The target is a sporulation protein of the YlmC/YmxH family from the Terrabacteria group, possibly a single domain of it.

Target sequence: MYLSELQNKDIISVKTGINLGRIIDAEVDMNGHIINIVAENKKIFRKVWKNSEITFTFNDISKIGTDCILVNK

Starting nanobody, numbered sequentially along the chain: QVQLQESGGGLVQPGGSLRLSCAASGLGDSKYIIGWFRQAPGKEREFVAMIFWNDGYTDYADSVKGRFTISRDNGKNTVYLQMDSLKPEDTAVYYCAAKLLSDGNYRKASEYASWGQGTQVTVSS

Co-folded model of the target and the binder:
Amino acid sequence: MYLSELQNKDIISVKTGINLGRIIDAEVDMNGHIINIVAENKKIFRKVWKNSEITFTFNDISKIGTDCILVNK
Amino acid sequence: QVQLQESGGGLVQPGGSLRLSCAASGLGDSKYIIGWFRQAPGKEREFVAMIFWNDGYTDYADSVKGRFTISRDNGKNTVYLQMDSLKPEDTAVYYCAAKLLSDGNYRKASEYASWGQGTQVTVSS
């Protein structure tokens, strides 16, 4: 599975029901392991660009579906 | 244009069961979430359950977990809410609703753009 395929999915918090956006970056260690995933929701709230980034790990993922990634955050 | 029609409401004794149906049309190829909400007299509309139309993922309000089951009919564009172990506090008008997956919060009624007319569920001894 390519990272670009994951980037095309909406990330949904199962704890809150909120769409957290889509994957924009990943932190990789020196052995090539992904240790963090960065997501961003680019929705403008009242024309302010703030704290729309969230970081999680593969352990936070409960399911990868066709349209979405479900996370326990 | 998304259209939703609820059916299956009625009067039932405590501990009984009902199955609500939501016939959906006009979804096309779009990515939808179908939700059930309920409104008791004097209260605001509250989240009950939801299903991702394509993925089939479901979620429930804590007050109905283990008693209610949301499902989808593969061939009829119909979503069901099976309500078991009904209690008097489940008495409400039940609404089927649809929203696009792409943003917002699936637990908030204000995020849903399309609504049915509702079906009354009454749980009374």
């Amino acid at each position: 599975m390519y990272l670009s395929e994951l980037q095309n999915k909406d990330i949904i918090s199962v704890k809150t029901g909120i769409n957290l956006g889509r994957i924009i970056d990943a932190e990789v260690d020196m052995n090539g392991h992904i240790i963090n995933i960065v997501a961003e929701n680019k929705k403008i709230f009242r024309k302010v660009w703030k704290n729309s980034e969230i970081t999680f790990t593969f352990n936070d993922i409960s399911k990868i579906g066709t349209d979405c990634i479900l996370v326990n955050k | 244009q998304v259209q939703l029609q609820e059916s299956g409401g009625g009067l039932v004794q405590p501990g009984g069961s009902l199955r609500l149906s939501c016939a959906a049309s006009g979804l096309g190829d779009s990515k939808y979430i179908i939700g059930w909400f309920r409104q008791a007299p004097g209260k605001e509309r509250e989240f009950v359950a939801m299903i991702f139309w394509n993925d089939g993922y479901t979620d429930y309000a804590d007050s109905v977990k283990g008693r209610f089951t949301i499902s989808r009919d593969n061939g009829k564009n119909t979503v069901y809410l099976q309500m078991d172990s009904l209690k008097p506090e489940d008495t409400a008008v039940y609404y089927c609703a649809a929203k696009l997956l792409s943003d917002g919060n699936y637990r908030k009624a204000s995020e849903y753009a399309s609504w049915g007319q509702g079906t009354q569920v009454t749980v009374s001894s």

Every structure and binding effect described here is a computational prediction, not a measurement.

## Variant 1: Lys31 and Tyr106

The starting nanobody, the initial reference, is mutated from lysine 31 to glutamine and from tyrosine 106 to phenylalanine. Lys31, in CDR1, forms a salt bridge with target Asp67. Tyr106, in CDR3, lies against target Ile12 and Gly17 and shares a backbone hydrogen bond with the latter. The variant ranks lower, and its placement on the target is uncertain. Losing the charge pair is a plausible cause, though the missing hydroxyl may also matter.

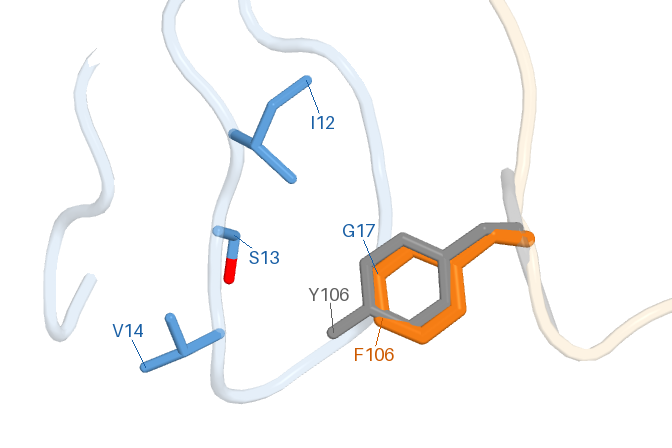
Tyrosine 106 to phenylalanine near Ile12 and Gly17, with the old side chain gray, the new one orange and target residues blue. In every panel, a dashed line is a polar contact in that particular model; the text follows the consensus of the predictions, so the two can differ.

## Variant 2: Leu101

Leucine 101 to phenylalanine alters a CDR3 residue that touches target Ile12 and Asp67 while its backbone hydrogen-bonds to Asn19. The calculation disfavors it and finds no reliable binding mode. Both side chains are hydrophobic, so the ring's size or shape may be the obstacle.

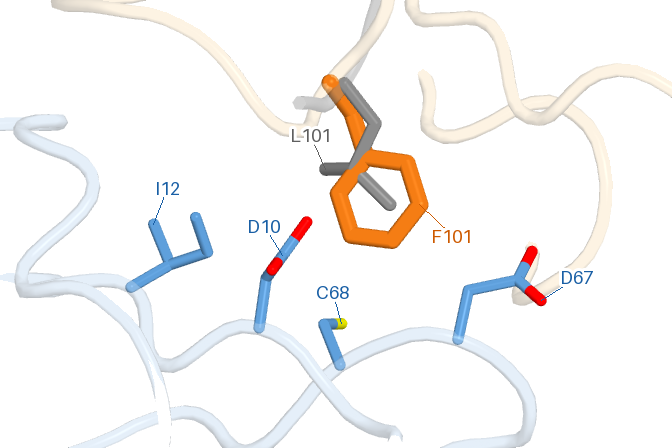
Leucine 101 to phenylalanine near target Asp10, Ile12 and Asp67.

## Variant 3: Lys31

Lysine 31 to tyrosine replaces the salt-bridge partner of target Asp67. This variant ranks far lower, without a dependable model of the complex. A flexible, positive side chain probably suits that carboxylate better than a bulky, neutral ring.

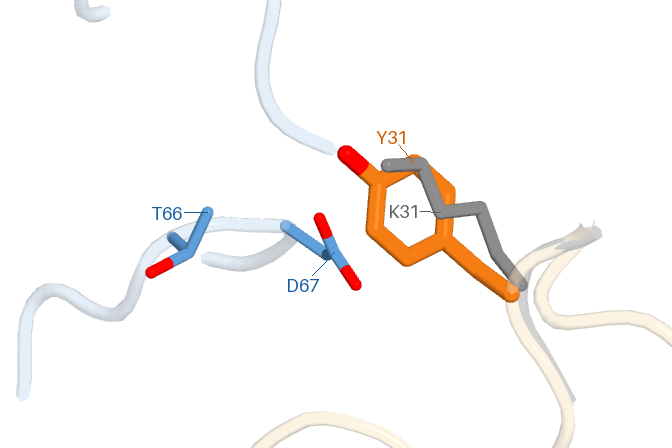
Lysine 31 to tyrosine near target Thr66 and Asp67, with the variant superimposed on the reference pose.

## Variant 4: Asn54

In CDR2, asparagine 54 to tyrosine changes a residue that hydrogen-bonds to target Asp67. The result ranks lower, and its docking is uncertain. Tyrosine can also donate a hydrogen bond, but its hydroxyl may reach too far to replace the short amide.

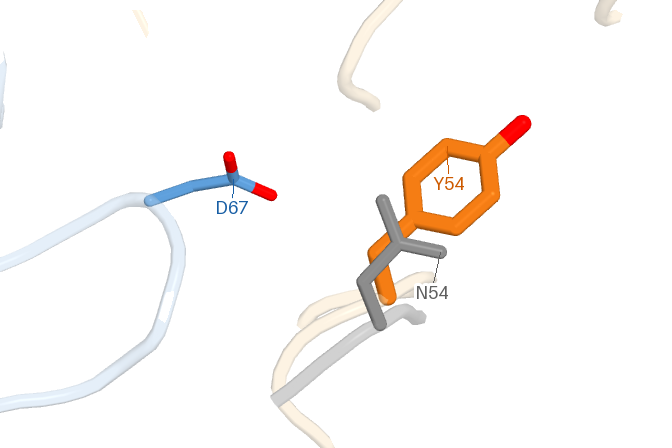
Asparagine 54 to tyrosine beside target Asp67.

## Variant 5: Tyr57 and Ser102

Tyrosine 57 to arginine is paired with serine 102 to glutamine. The CDR2 tyrosine rests on target Val14 and Leu70, and the serine's backbone hydrogen-bonds to target Asn19. The pair is disfavored, with no well-defined complex. Arginine may be ill suited to a hydrophobic patch near target Lys63, but its effect cannot be separated from the glutamine's.

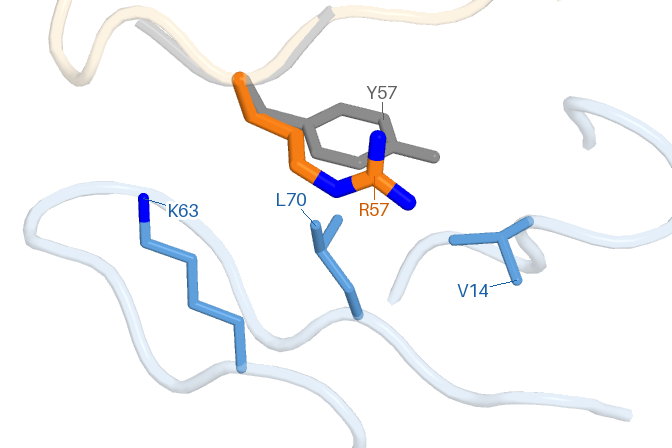
Tyrosine 57 to arginine near target Val14, Lys63 and Leu70, with the variant overlaid on the reference pose.

## Variant 6: Ile33 and Ser102

This variant combines isoleucine 33 to valine with serine 102 to asparagine. Ile33 has no persistent target contact, while Ser102 bonds through its backbone to target Asn19. The variant ranks higher and becomes the reference, carrying both mutations forward. Val33 remains out of steady contact and Asn102 keeps the backbone bond. Elsewhere, binder Phe52 loses touch with target Leu70, and binder Asn105 loses its hydrogen bond to the target's Thr16 backbone. These contacts do not explain the gain.

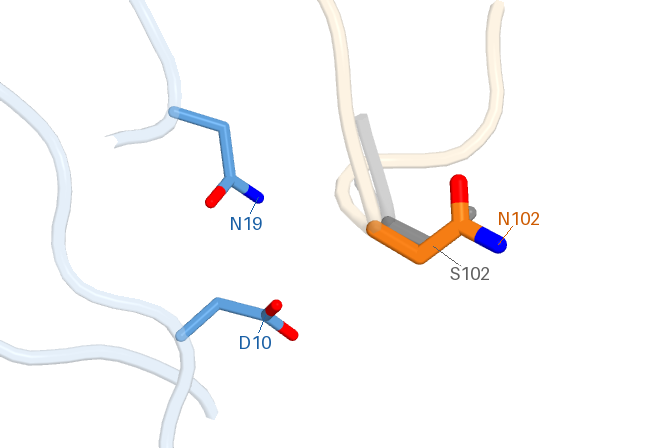
Serine 102 to asparagine near target Asp10 and Asn19.

## Variant 7: Asp55 and Asn102

Aspartate 55 to asparagine accompanies asparagine 102 to glycine. Asp55, in CDR2, contacts target Gly65, Asp67 and Cys68 and hydrogen-bonds to the backbone of Thr66 and Asp67, despite the latter's like charge. Asn102 holds the backbone bond to target Asn19. The calculation strongly disfavors the variant and cannot place it reliably. An amide may accept hydrogen bonds less well than the carboxylate, and glycine may loosen CDR3.

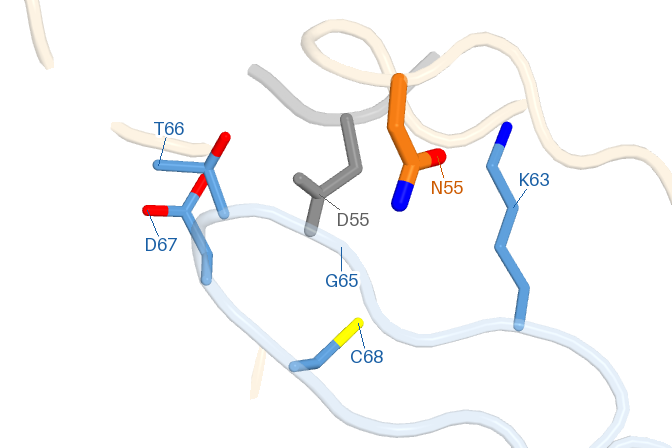
Aspartate 55 to asparagine beside target Gly65, Thr66, Asp67 and Cys68.

## Variant 8: Asp55 and Asp59

Aspartate 55 to threonine is combined with aspartate 59 to methionine. Asp55 binds the target backbone at Thr66 and Asp67, whereas Asp59 only grazes target Val14. The ranking falls sharply, and the pose is unresolved. Threonine may be too short to reproduce the backbone bonds, although the methionine could contribute too.

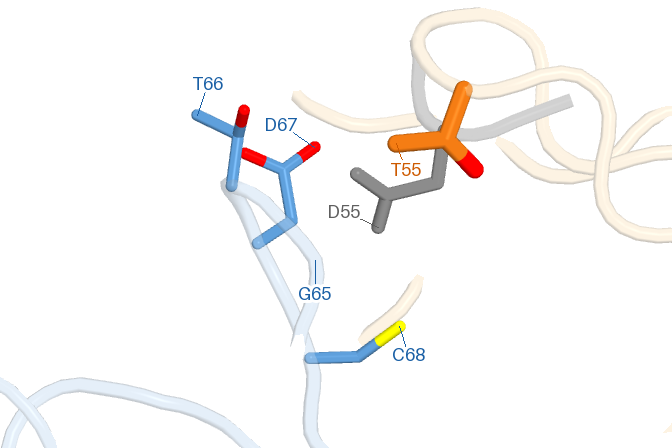
Aspartate 55 to threonine near target residues Gly65 to Cys68, with the variant superimposed on the reference pose.

## Variant 9: Tyr106

Tyrosine 106 to asparagine removes the ring that covers target Ile12 and Gly17. It ranks far lower, and no trustworthy complex emerges. Asparagine could in principle keep the backbone bond to Gly17, so lost aromatic packing is the likelier reason.

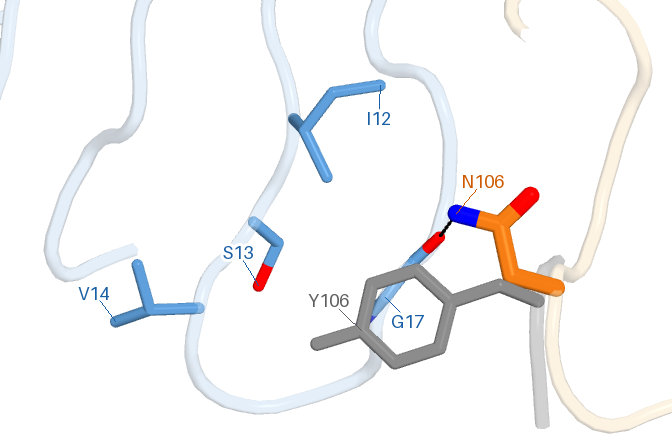
Tyrosine 106 to asparagine near target Ile12, Val14 and Gly17.

## Variant 10: Ser110 and Glu111

Serine 110 to glutamate and glutamate 111 to aspartate affect CDR3 positions with no stable target contact. The calculation favors the pair, and both mutations enter the reference. Neither new residue engages the target steadily, but binder Asn105 regains its hydrogen bond to the target's Thr16 backbone. An indirect effect on the loop's conformation is possible, though it cannot be assigned to either mutation.

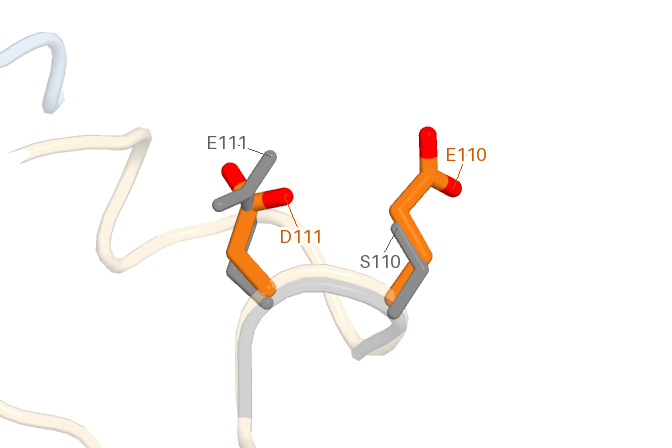
Serine 110 to glutamate and glutamate 111 to aspartate, with no target residue near enough to be drawn.

## Variant 11: Asp55

Aspartate 55 to tyrosine replaces a side chain that lies along the target from Gly65 to Cys68 and bonds to the backbone of Thr66 and Asp67. The modelled interface deteriorates greatly. Tyr55 touches target Lys63, Gly65 and Cys68 but forms neither hydrogen bond, and binder Asn54 and Leu101 both lose contact with target Asp67. This isolated mutation suggests that the compact carboxylate anchors the target loop, outweighing any repulsion from Asp67.

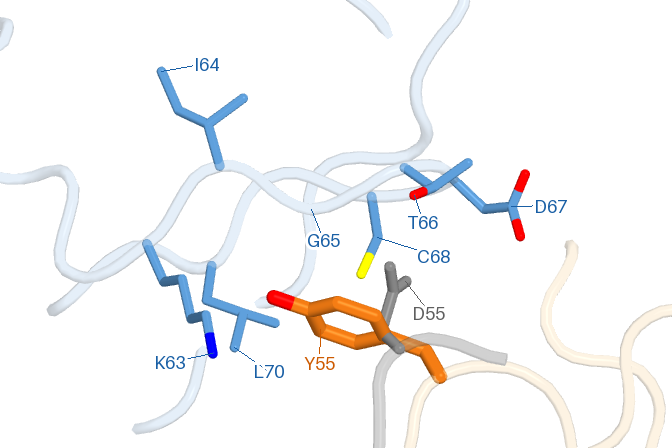
Aspartate 55 to tyrosine near target Lys63, Gly65, Thr66, Asp67 and Cys68.

## Variant 12: Asp55 and Leu101

Aspartate 55 to serine comes with leucine 101 to asparagine. Both original residues touch target Asp67, with Asp55 also bonding to the loop's backbone and Leu101 meeting Ile12 and Asn19. The variant is strongly disfavored. The nanobody adopts a different pose, with Ser55 against target Gly17 and Asn101 lacking a steady partner. Giving up polar and hydrophobic contacts together probably leaves too little to hold the original orientation.

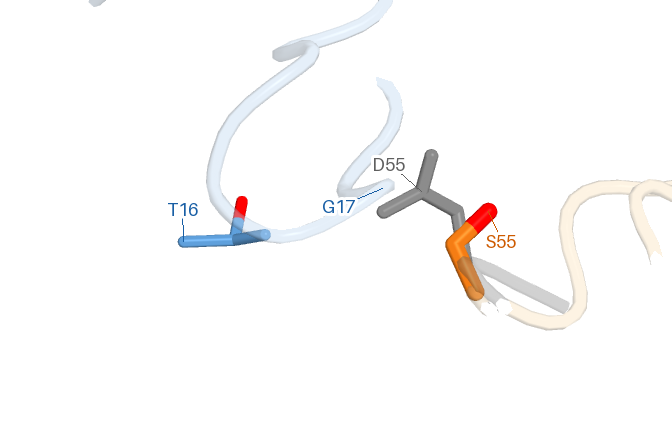
Aspartate 55 to serine near target Thr16 and Gly17, with the reference nanobody superimposed on the new pose.

## Variant 13: Asn105 and Arg107

The mutations are asparagine 105 to tyrosine and arginine 107 to methionine, both in CDR3. Asn105 bonds to the target's Thr16 backbone and touches Gly17 and Ile18. Arg107 rests on target Thr16 and bonds to the backbone of Val14 and Lys15. This combination ranks much lower and has no settled pose. Methionine's side chain cannot donate hydrogen bonds, and tyrosine may be too long to replace the amide; either could detach this part of CDR3.

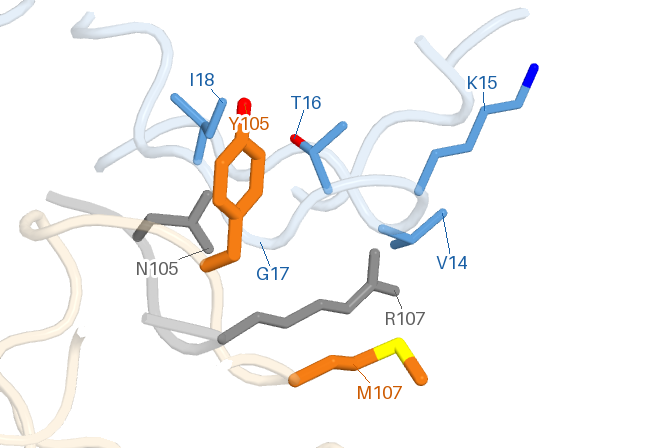
Asparagine 105 to tyrosine and arginine 107 to methionine along target residues Val14 to Ile18.

## Variant 14: Asn54 and Tyr106

Asparagine 54 to valine is joined by tyrosine 106 to tryptophan. Asn54 hydrogen-bonds to target Asp67, and Tyr106 sits over target Ile12 and Gly17. The calculation heavily disfavors the result, leaving its orientation in doubt. Valine has no polar group to offer Asp67, and the larger ring may shift CDR3, but their shares are unknown.

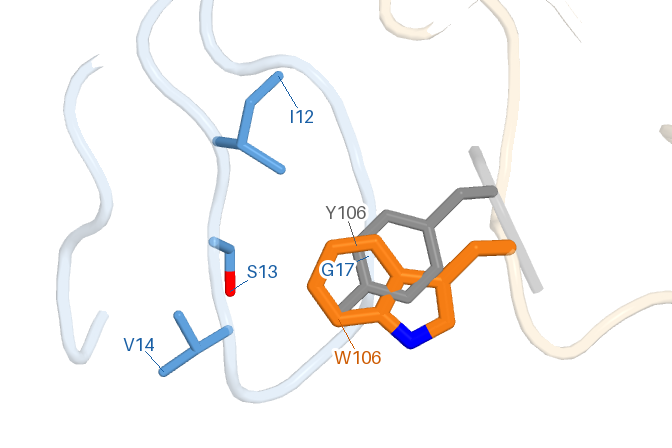
Tyrosine 106 to tryptophan near target Ile12, Val14 and Gly17.

## Variant 15: Tyr57

Tyrosine 57 to phenylalanine removes the hydroxyl from the ring resting on target Val14 and Leu70. The modelled interface improves, and the mutation joins the reference. Phe57 keeps Leu70 but exchanges Val14 for target Lys63, Ile64, Gly65 and Cys68. Binder Asp55 now hydrogen-bonds to the target's Cys68 backbone instead of packing against that residue. Without its hydroxyl, the ring apparently settles more closely onto this largely nonpolar surface.

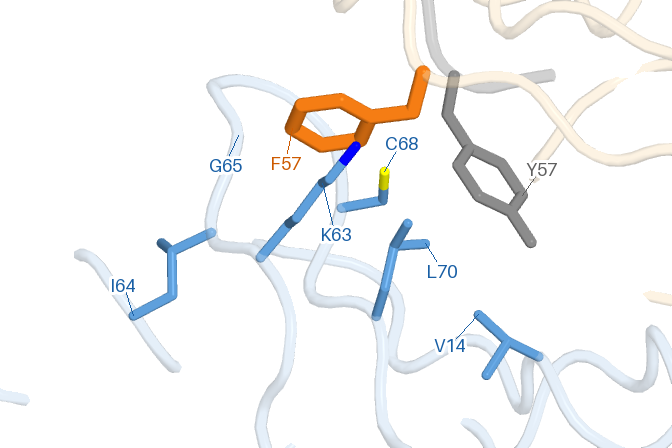
Tyrosine 57 to phenylalanine near target Val14, Lys63, Ile64, Gly65, Cys68 and Leu70.

## Variant 16: Asn54 and Tyr106

Asparagine 54 to arginine is paired with tyrosine 106 to tryptophan, changing a hydrogen-bond partner of target Asp67 and the ring over target Ile12 and Gly17. The variant falls far below the reference. Arg54 forms a salt bridge with Asp67, and Trp106 keeps the old contacts while adding target Val14. However, binder Lys31 loses its own bridge to Asp67, Phe57 leaves target Ile64, and Leu101 loses its backbone bond to target Asn19. The larger side chains seem to gain contacts at the expense of existing ones.

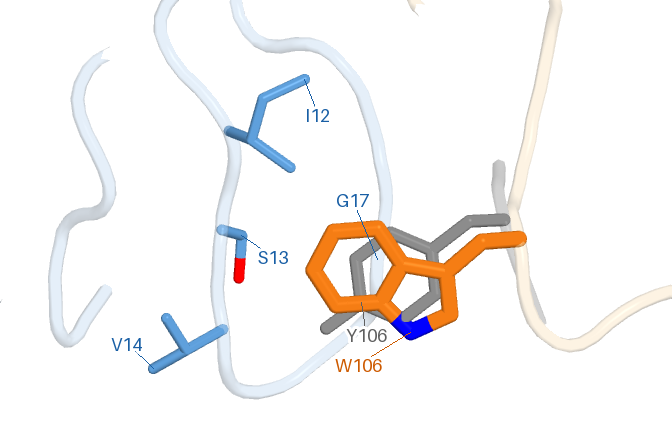
Tyrosine 106 to tryptophan beside target Ile12, Ser13, Val14 and Gly17.

## Variant 17: Asp55 and Tyr106

Aspartate 55 to serine accompanies tyrosine 106 to aspartate. Asp55 bonds to the target backbone from Thr66 to Cys68, and Tyr106 covers target Ile12 and Gly17. The pair ranks far lower, with no credible binding mode. Serine probably cannot sustain those bonds, and a carboxylate is a poor match for the nonpolar Ile12.

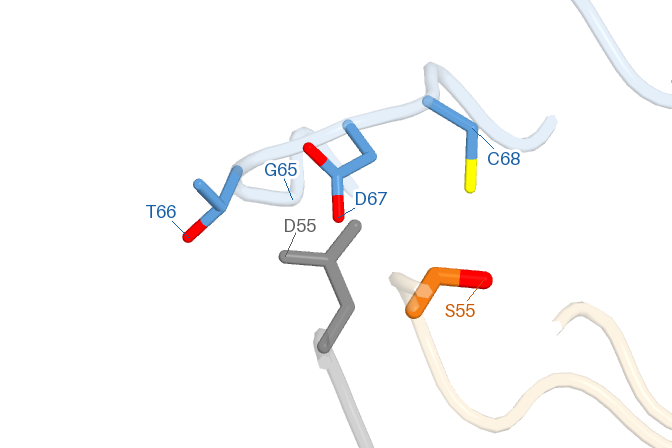
Aspartate 55 to serine beside target residues Gly65 to Cys68.

## Variant 18: Leu101 and Asn102

Leucine 101 to aspartate is combined with asparagine 102 to aspartate. Both residues bond through their backbones to target Asn19, and Leu101 also touches target Ile12 and Asp67. The modelled interface deteriorates markedly. The backbone bonds survive, but Asp101 gives up the leucine's packing and lies close to target Asp10 and Asp67, while binder Lys31 loses its salt bridge. Charge repulsion and lost hydrophobic contact are likely causes, though Asp102 may share responsibility.

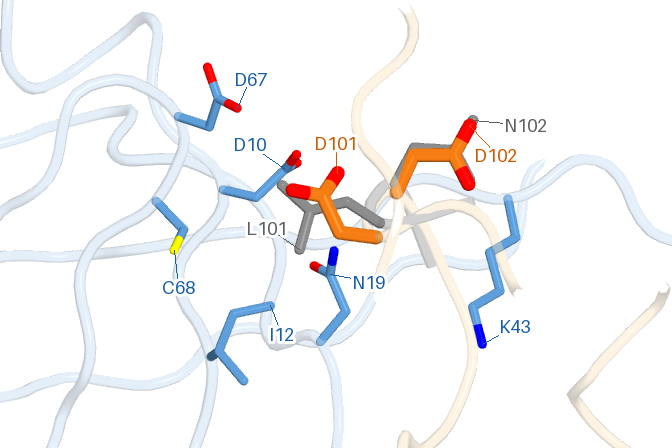
Leucine 101 to aspartate and asparagine 102 to aspartate near target Asp10, Ile12, Asn19 and Asp67.

## The final design and the target's preferences

The best design is variant 15, which ranks far above the starting nanobody and has a confidently predicted interface. It carries isoleucine 33 to valine, tyrosine 57 to phenylalanine, serine 102 to asparagine, serine 110 to glutamate and glutamate 111 to aspartate.

Final sequence: QVQLQESGGGLVQPGGSLRLSCAASGLGDSKYVIGWFRQAPGKEREFVAMIFWNDGFTDYADSVKGRFTISRDNGKNTVYLQMDSLKPEDTAVYYCAAKLLNDGNYRKAEDYASWGQGTQVTVSS

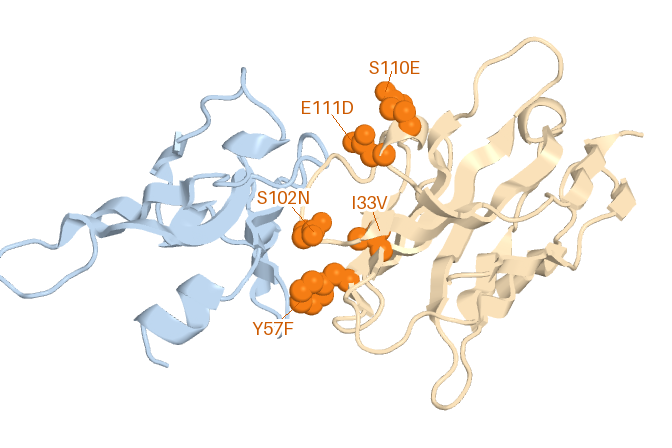
The final complex, with the target pale blue, the nanobody pale orange and side chains that differ from the start as orange spheres.

Around the target's Gly65 to Asp67 loop, the predictions favor a positive Lys31 and a short hydrogen-bonding Asn54 on the binder, both facing Asp67, with the Asp55 carboxylate against the backbone. On the neighboring hydrophobic surface they favor phenylalanine over tyrosine at binder position 57, beside target Cys68 and Leu70, and an aliphatic Leu101 and aromatic Tyr106 against target Ile12. Binder Phe52 also packs here but is never varied.

Along the target from Val14 to Asn19, the favored designs retain backbone hydrogen bonds from binder residues 101, 102, 104 and 106, together with the polar side chains of Asn105 and Arg107, which are tested only as a pair. The predictions argue against replacing Asp55, removing the ring at position 106, adding bulk at positions 31, 54 or 101, or bringing further negative charge toward target Asp10 and Asp67.